# Design review: a minibinder against Kytococcus NIF3

Target, the NGG1p interacting factor NIF3 from Kytococcus: MTTHQSSRIDTLVFTVPRDDADAVLAALFAAGAGRIGDYTECAFTVDGVGQFRPVGDADPTIGTVGEIERVEERRCEVPFTAAEKEAILAALVAAHPYEEPSFFVIANAA

Starting binder, 77 residues: GRSYLSSEETFKVFSRIVEYIAERYPERLSEEQFIRLMERFYERFERNIPPEYREEFLKILPKSLKKFREKKKELSQ

The two are predicted to dock like this:
């Protein structure tokens, strides 16, 4: 039961400011993400523009409370072995410029 | 968010990441990007992990930065 789950390849999806993407990806690869067979540093990325409005007691790294911000971002999709999920997520939240990064995991049903 | 690893596991993972990047990624990251990553790790490590692991990690950071700089210099040869 746990053996087949440990070999499953799931996908981590997150966004990150464009200037920080390489460092966060490097941290994920160092933690073991991005490996499929004999290939390493596997990822799909797409550039875009993220937006947010800090409100209330927010202490934003970028922007001003009450004003909408638009940030050049990269959406990154990184494969990882499901058994390594906890280490991979720890690497993401440690390396990401935002304290609460936007991310989710796609569990591979194939 | 949530704690995904024990304190010892977290220390080992973060240390491995910093050391791995210093060895393998000097061509792919600027020194500024590497320093910013290390500062981020330190700040989050300090808030979430017992003091004895934080102090040990602080010993690793200057060594890793020195190694990163040495590897960049070697690659320029």
């Amino acid at each position: 039961m746990t053996t087949h789950q440990s070999s499953r390849i799931d996908t981590l999806v997150f966004t990150v400011p464009r200037d920080d993407a390489d460092a966060v990806l490097a941290a994920l690869f160092a933690a073991g993400a991005g490996r499929i067979g004999d290939y390493t540093e596997c990822a799909f990325t797409v550039d875009g523009v993220g937006q947010f409005r800090p409100v209330g007691d927010a202490d934003p790294t970028i922007g001003t409370v009450g004003e909408i911000e638009r940030v050049e971002e990269r959406r990154c999709e990184v494969p990882f072995t499901a058994a390594e999920k906890e280490a991979i997520l720890a690497a993401l939240v440690a390396a990401h410029p935002y304290e609460e990064p936007s991310f989710f995991v796609i569990a591979n049903a194939a | 968010g949530r704690s995904y690893l024990s304190s010892e596991e977290t220390f080992k993972v973060f240390s491995r990441i910093v050391e791995y990047i210093a060895e393998r990624y000097p061509e792919r990251l600027s020194e500024e990007q590497f320093i910013r990553l290390m500062e981020r790790f330190y700040e989050r490590f300090e808030r979430n992990i017992p003091p004895e692991y934080r102090e040990e990690f602080l010993k690793i950071l200057p060594k890793s930065l020195k190694k990163f700089r040495e590897k960049k210099k070697e690659l320029s040869q």

The site is an alanine-rich surface on two target helical stretches, D19 to A31 and E86 to A95. It also includes the target acids D19, D20, D22 and E86, with E41 and E99 in loops. The binder meets it with helices 1 and 2 and their adjoining loops.

All structures and changes in binding here come from computation, not experiment. Each mutant is built on and compared with the template, the best design so far.

## L29→M

L29→M, in the loop between binder helices 1 and 2, is predicted to be deleterious. Leucine rests against target D22 and A23, whereas methionine reaches only A23, suggesting that the branched side chain fits better. L29 stays.

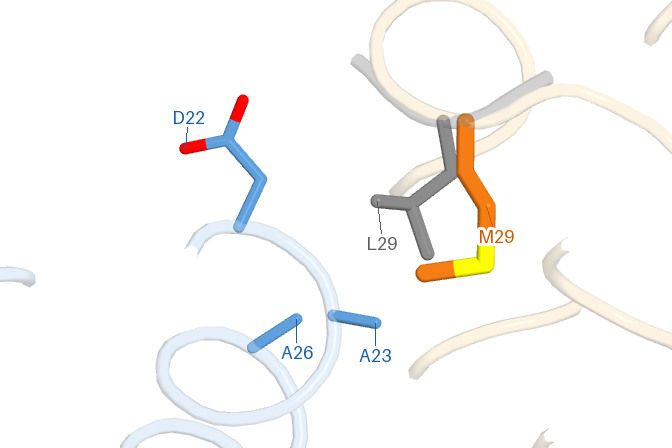
L29→M, with the old side chain gray, the new one orange, and target D22, A23 and A26 blue. The close-ups each come from a single predicted structure, whose polar contacts are dashed; the text goes by what most predictions agree on, which may be fewer bonds.

## L29→K and F41→G

Together, L29→K and F41→G are predicted to be strongly deleterious, and neither is kept. In the template, L29 covers target D22 and A23, and F41 on helix 2 covers target A94 and A95. The mutant cannot be placed reliably, so its contacts are unknown. Losing hydrophobic cover on both target helices is a plausible cause.

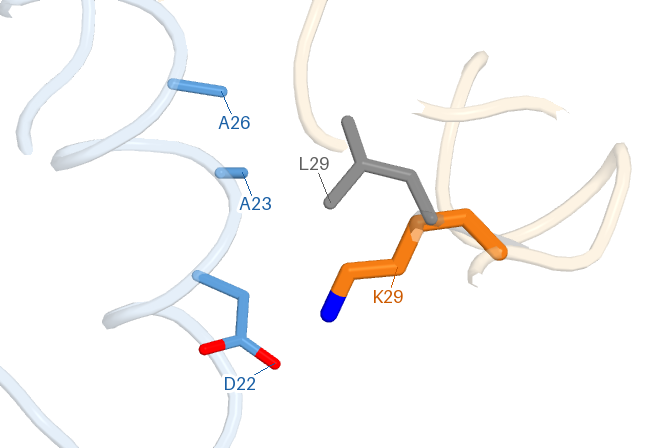
L29→K laid onto the template's pose, beside target D22, A23 and A26.

## F14→P

The prediction for F14→P, in helix 1, is neutral. Proline gives up the ring's contact with target A94, while other contacts shift and binder V13 reaches target A91. These shifts may compensate, although proline usually strains a helix. The template retains F14.

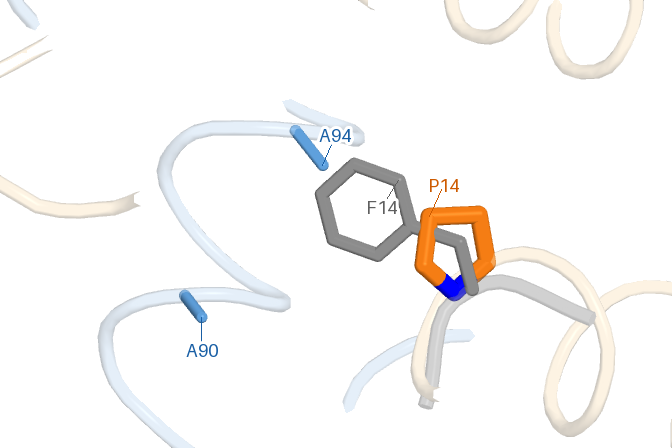
F14→P near target A90 and A94.

## V18→M and F45→M

Pairing V18→M in helix 1 with F45→M in helix 2 is predicted to be beneficial. Neither position touches the target consistently, before or after. Binder Y4 gains target A90, and binder R40 stops packing against target A95, which does not clearly explain the gain. Both methionines enter the template, their separate contributions unknown.

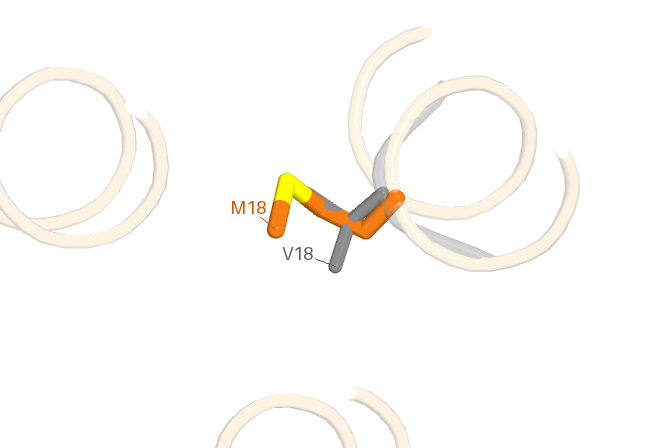
V18→M, with no target residue close enough to show.

## L29→M with M18 and M45

On the updated template, L29→M is predicted to be deleterious. Methionine again holds target A23 and loses D22, and a new contact between binder R2 and target F103 apparently fails to compensate. The edit is dropped.

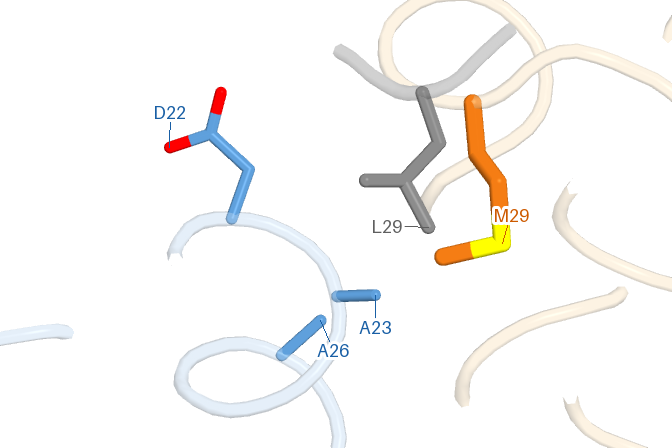
L29→M beside target D22, A23 and A26.

## V13→L

V13→L, in helix 1, is predicted to be strongly beneficial. Valine has no lasting target contact, but leucine reaches target A31, A87, A90 and A91, while binder I17 lets go of A31. The extra carbon probably lets it fill space between the two target helices and bury their alanine methyl groups. L13 joins the template.

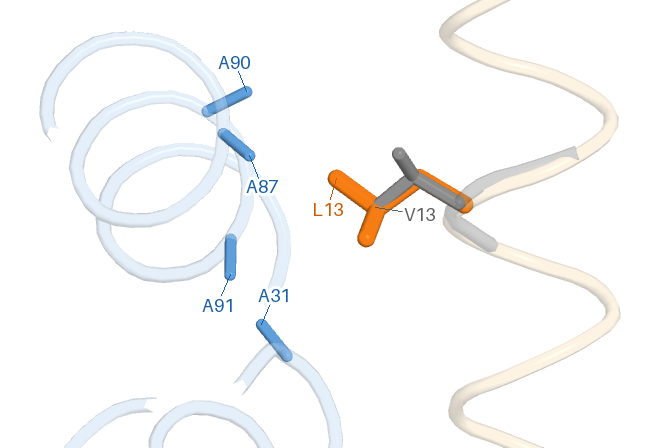
V13→L with target A31, A87, A90 and A91.

## L5→Y and L29→M

A strongly deleterious effect is predicted for L5→Y with L29→M. In the binder's N-terminal loop, tyrosine keeps target A87 and A90 and hydrogen-bonds to the A87 backbone, but loses E86. M29 again misses target D22, and binder L13 loses target A31 and A87. Since L29→M is unfavorable alone on earlier templates, tyrosine may only add to the cost, perhaps by displacing L13. Both are discarded.

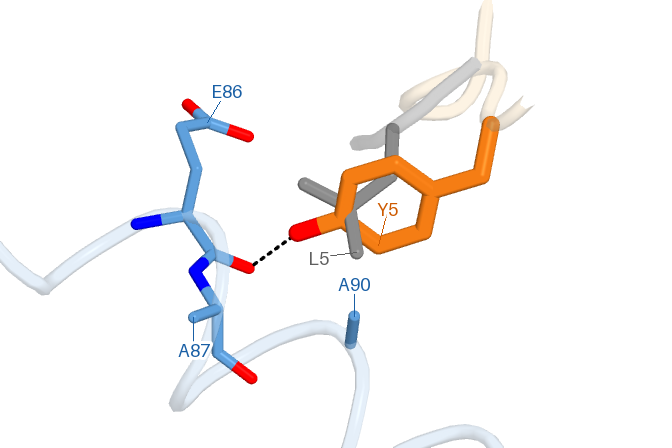
L5→Y next to target E86, A87 and A90.

## F41→L

F41→L, in helix 2, comes out neutral in the prediction. Leucine keeps target A94 but not A95, and binder L13 loses target A87. A smaller hydrophobic side chain seems sufficient here, though the template keeps F41.

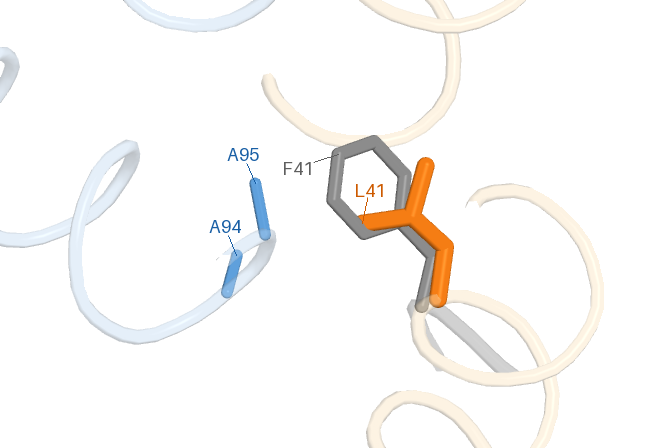
F41→L beside target A94 and A95.

## L13→A and Q33→N

Combining L13→A with Q33→N is predicted to be strongly deleterious. Alanine loses leucine's contacts with target A31, A87, A90 and A91. On helix 2, Q33 hydrogen-bonds to the backbone of target D19, which the shorter asparagine only grazes. The V13→L result suggests that lost reach at position 13 matters, but either edit could contribute. The template stands.

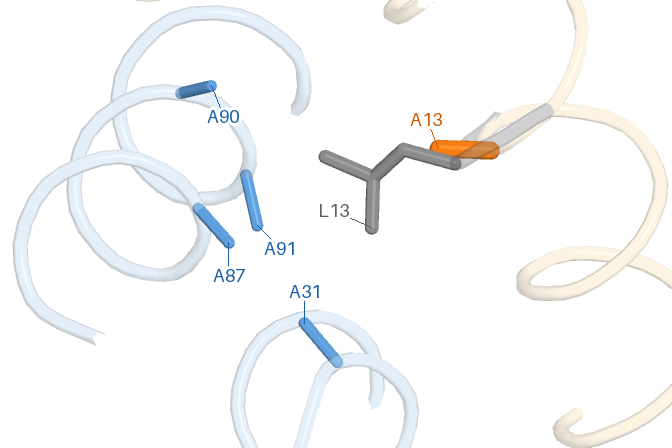
L13→A with target A31, A87, A90 and A91.

## Y20→Q and L29→E

For Y20→Q with L29→E, the prediction is strongly deleterious. Glutamine in helix 1 preserves tyrosine's contact with target A30. Glutamate replaces leucine's packing with a negative charge close to target D22. Repulsion is a likely cause, although losing the aromatic ring may also count. Neither edit is retained.

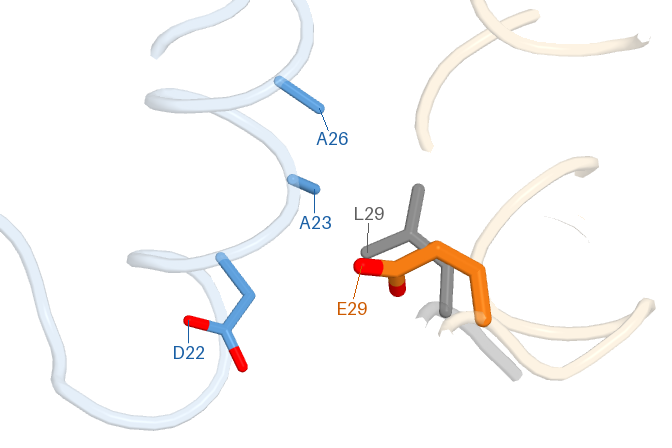
L29→E near target D22, A23 and A26.

## I21→A

I21→A, in helix 1, is predicted to be deleterious. Isoleucine lies across target A26 and A27, while alanine scarcely reaches A26. Binder Y20 gains target F29 and E41, but binder L5 and L13 lose contacts. Alanine facing alanine probably leaves the interface underfilled, and I21 remains.

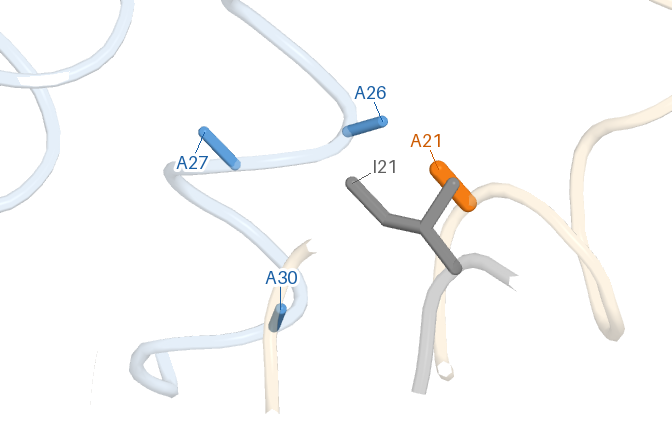
I21→A opposite target A26, A27 and A30.

## L5→I and I17→L

The mutant carrying L5→I and I17→L is predicted to be strongly deleterious. I5 keeps target A90 but loses E86 and A87. In helix 1, L17 trades target A27 for A31, and binder L13 loses target A31, A87 and A91. Both edits preserve size, so branching seems to matter at one or both positions. The pair is set aside.

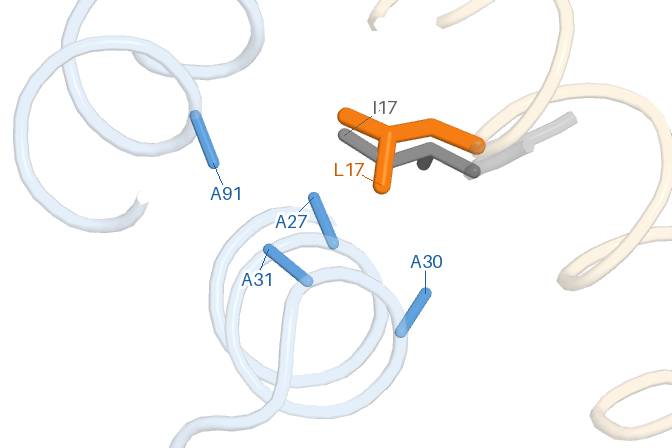
I17→L with target A27, A30, A31 and A91.

## R44→K

R44→K, in helix 2, is predicted to be beneficial. Arginine hydrogen-bonds to the backbone of target V93, A94 and H96. Lysine gives up those bonds, lies against target V93 and A94, and forms a salt bridge with target E99. That charge pairing may explain the gain, though helix 1 contacts also change: binder R16 bonds to the target A31 backbone, and binder L13 loses target A90 and A91. The template takes K44.

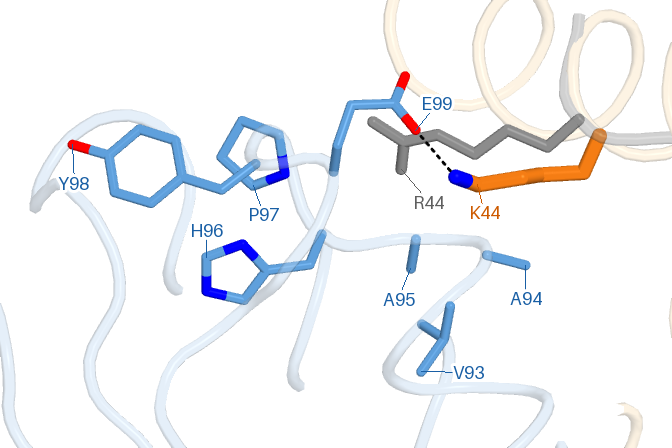
R44→K alongside target V93 through E99.

## Y4→N and K66→E

Y4→N with K66→E is predicted to be neutral. In the N-terminal loop, tyrosine's packing against target E86, L89 and A90 gives way to a hydrogen bond from the binder backbone to E86. Position 66, in helix 3, has no stable target contact either way. New helix 1 contacts may offset the lost ring. Neither edit is adopted.

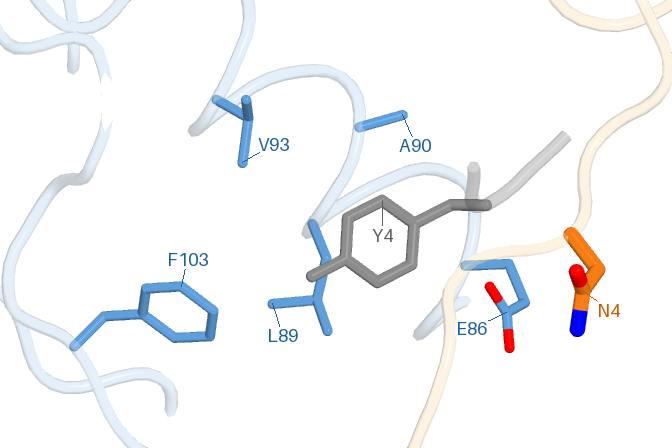
Y4→N near target E86, L89, A90, V93 and F103.

## K63→E

A neutral effect is predicted for K63→E in helix 3. Neither side chain engages the target, which probably explains why the charge reversal is tolerated. K63 stays.

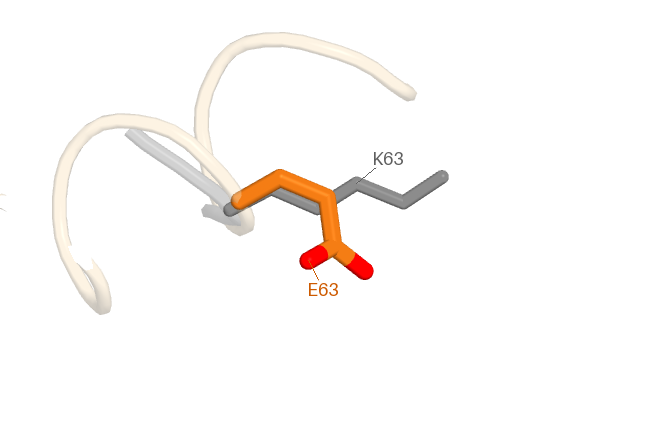
K63→E, with no target residue near enough to draw.

## E39→S and K73→R

E39→S in helix 2 and K73→R in helix 3 are jointly predicted to be neutral. Neither position makes a persistent target contact in either form, and the template is unchanged.

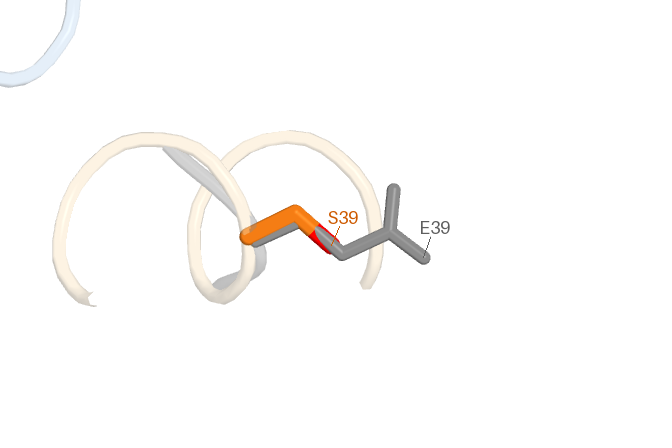
E39→S, with no target residue in drawing range.

## E46→K

E46→K, in helix 2, is predicted to be neutral. Like the glutamate, the lysine finds no lasting partner on the target, and binder R16 loses its bond to target A31 at no evident cost. E46 is retained.

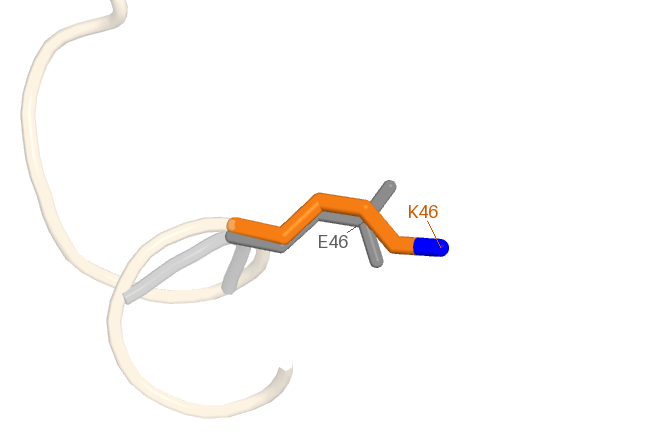
E46→K, with no target residue close enough to appear.

## The design with V13→L, V18→M, R44→K and F45→M

The best design carries these four edits and is predicted to bind far better than the starting binder, with a confidently modelled interface.

Final sequence: GRSYLSSEETFKLFSRIMEYIAERYPERLSEEQFIRLMERFYEKMERNIPPEYREEFLKILPKSLKKFREKKKELSQ

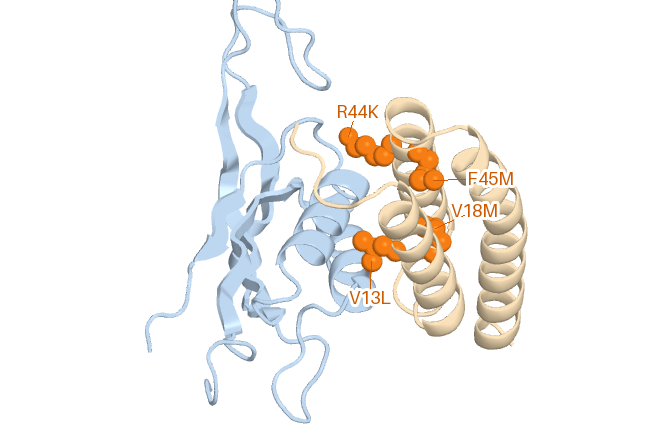
The final complex, with the target pale blue, the binder pale orange, and the side chains from V13→L, V18→M, R44→K and F45→M as orange spheres.

## What this target wants from a binder

The predictions favor hydrophobic side chains long enough to reach the target's alanines. Leucine at binder position 13 is the clearest case, followed by isoleucine at 21 against target A26 and A27, and leucine at 29 against target D22 and A23. Binder L5 and I17 are favored as a pair over their isomers. So are M18 and M45 over the starting residues, for reasons the contacts leave open.

Around this core, the favored design pairs positive binder residues with target acids: R28 with E41, R36 and R40 with D20, and K44 and R47 with E99. Only position 44 is tested, and there lysine is preferred to arginine. Binder positions 4, 14 and 41 tolerate losing their rings to asparagine, proline and leucine respectively, and the charge edits at positions without target contacts are neutral.

The predictions argue against shortening binder residue 13 or 21, and against methionine at 29. Charge at 29, tyrosine at 5, glutamine at 20, asparagine at 33 and glycine at 41 also warrant caution, although each appears only in a double mutant.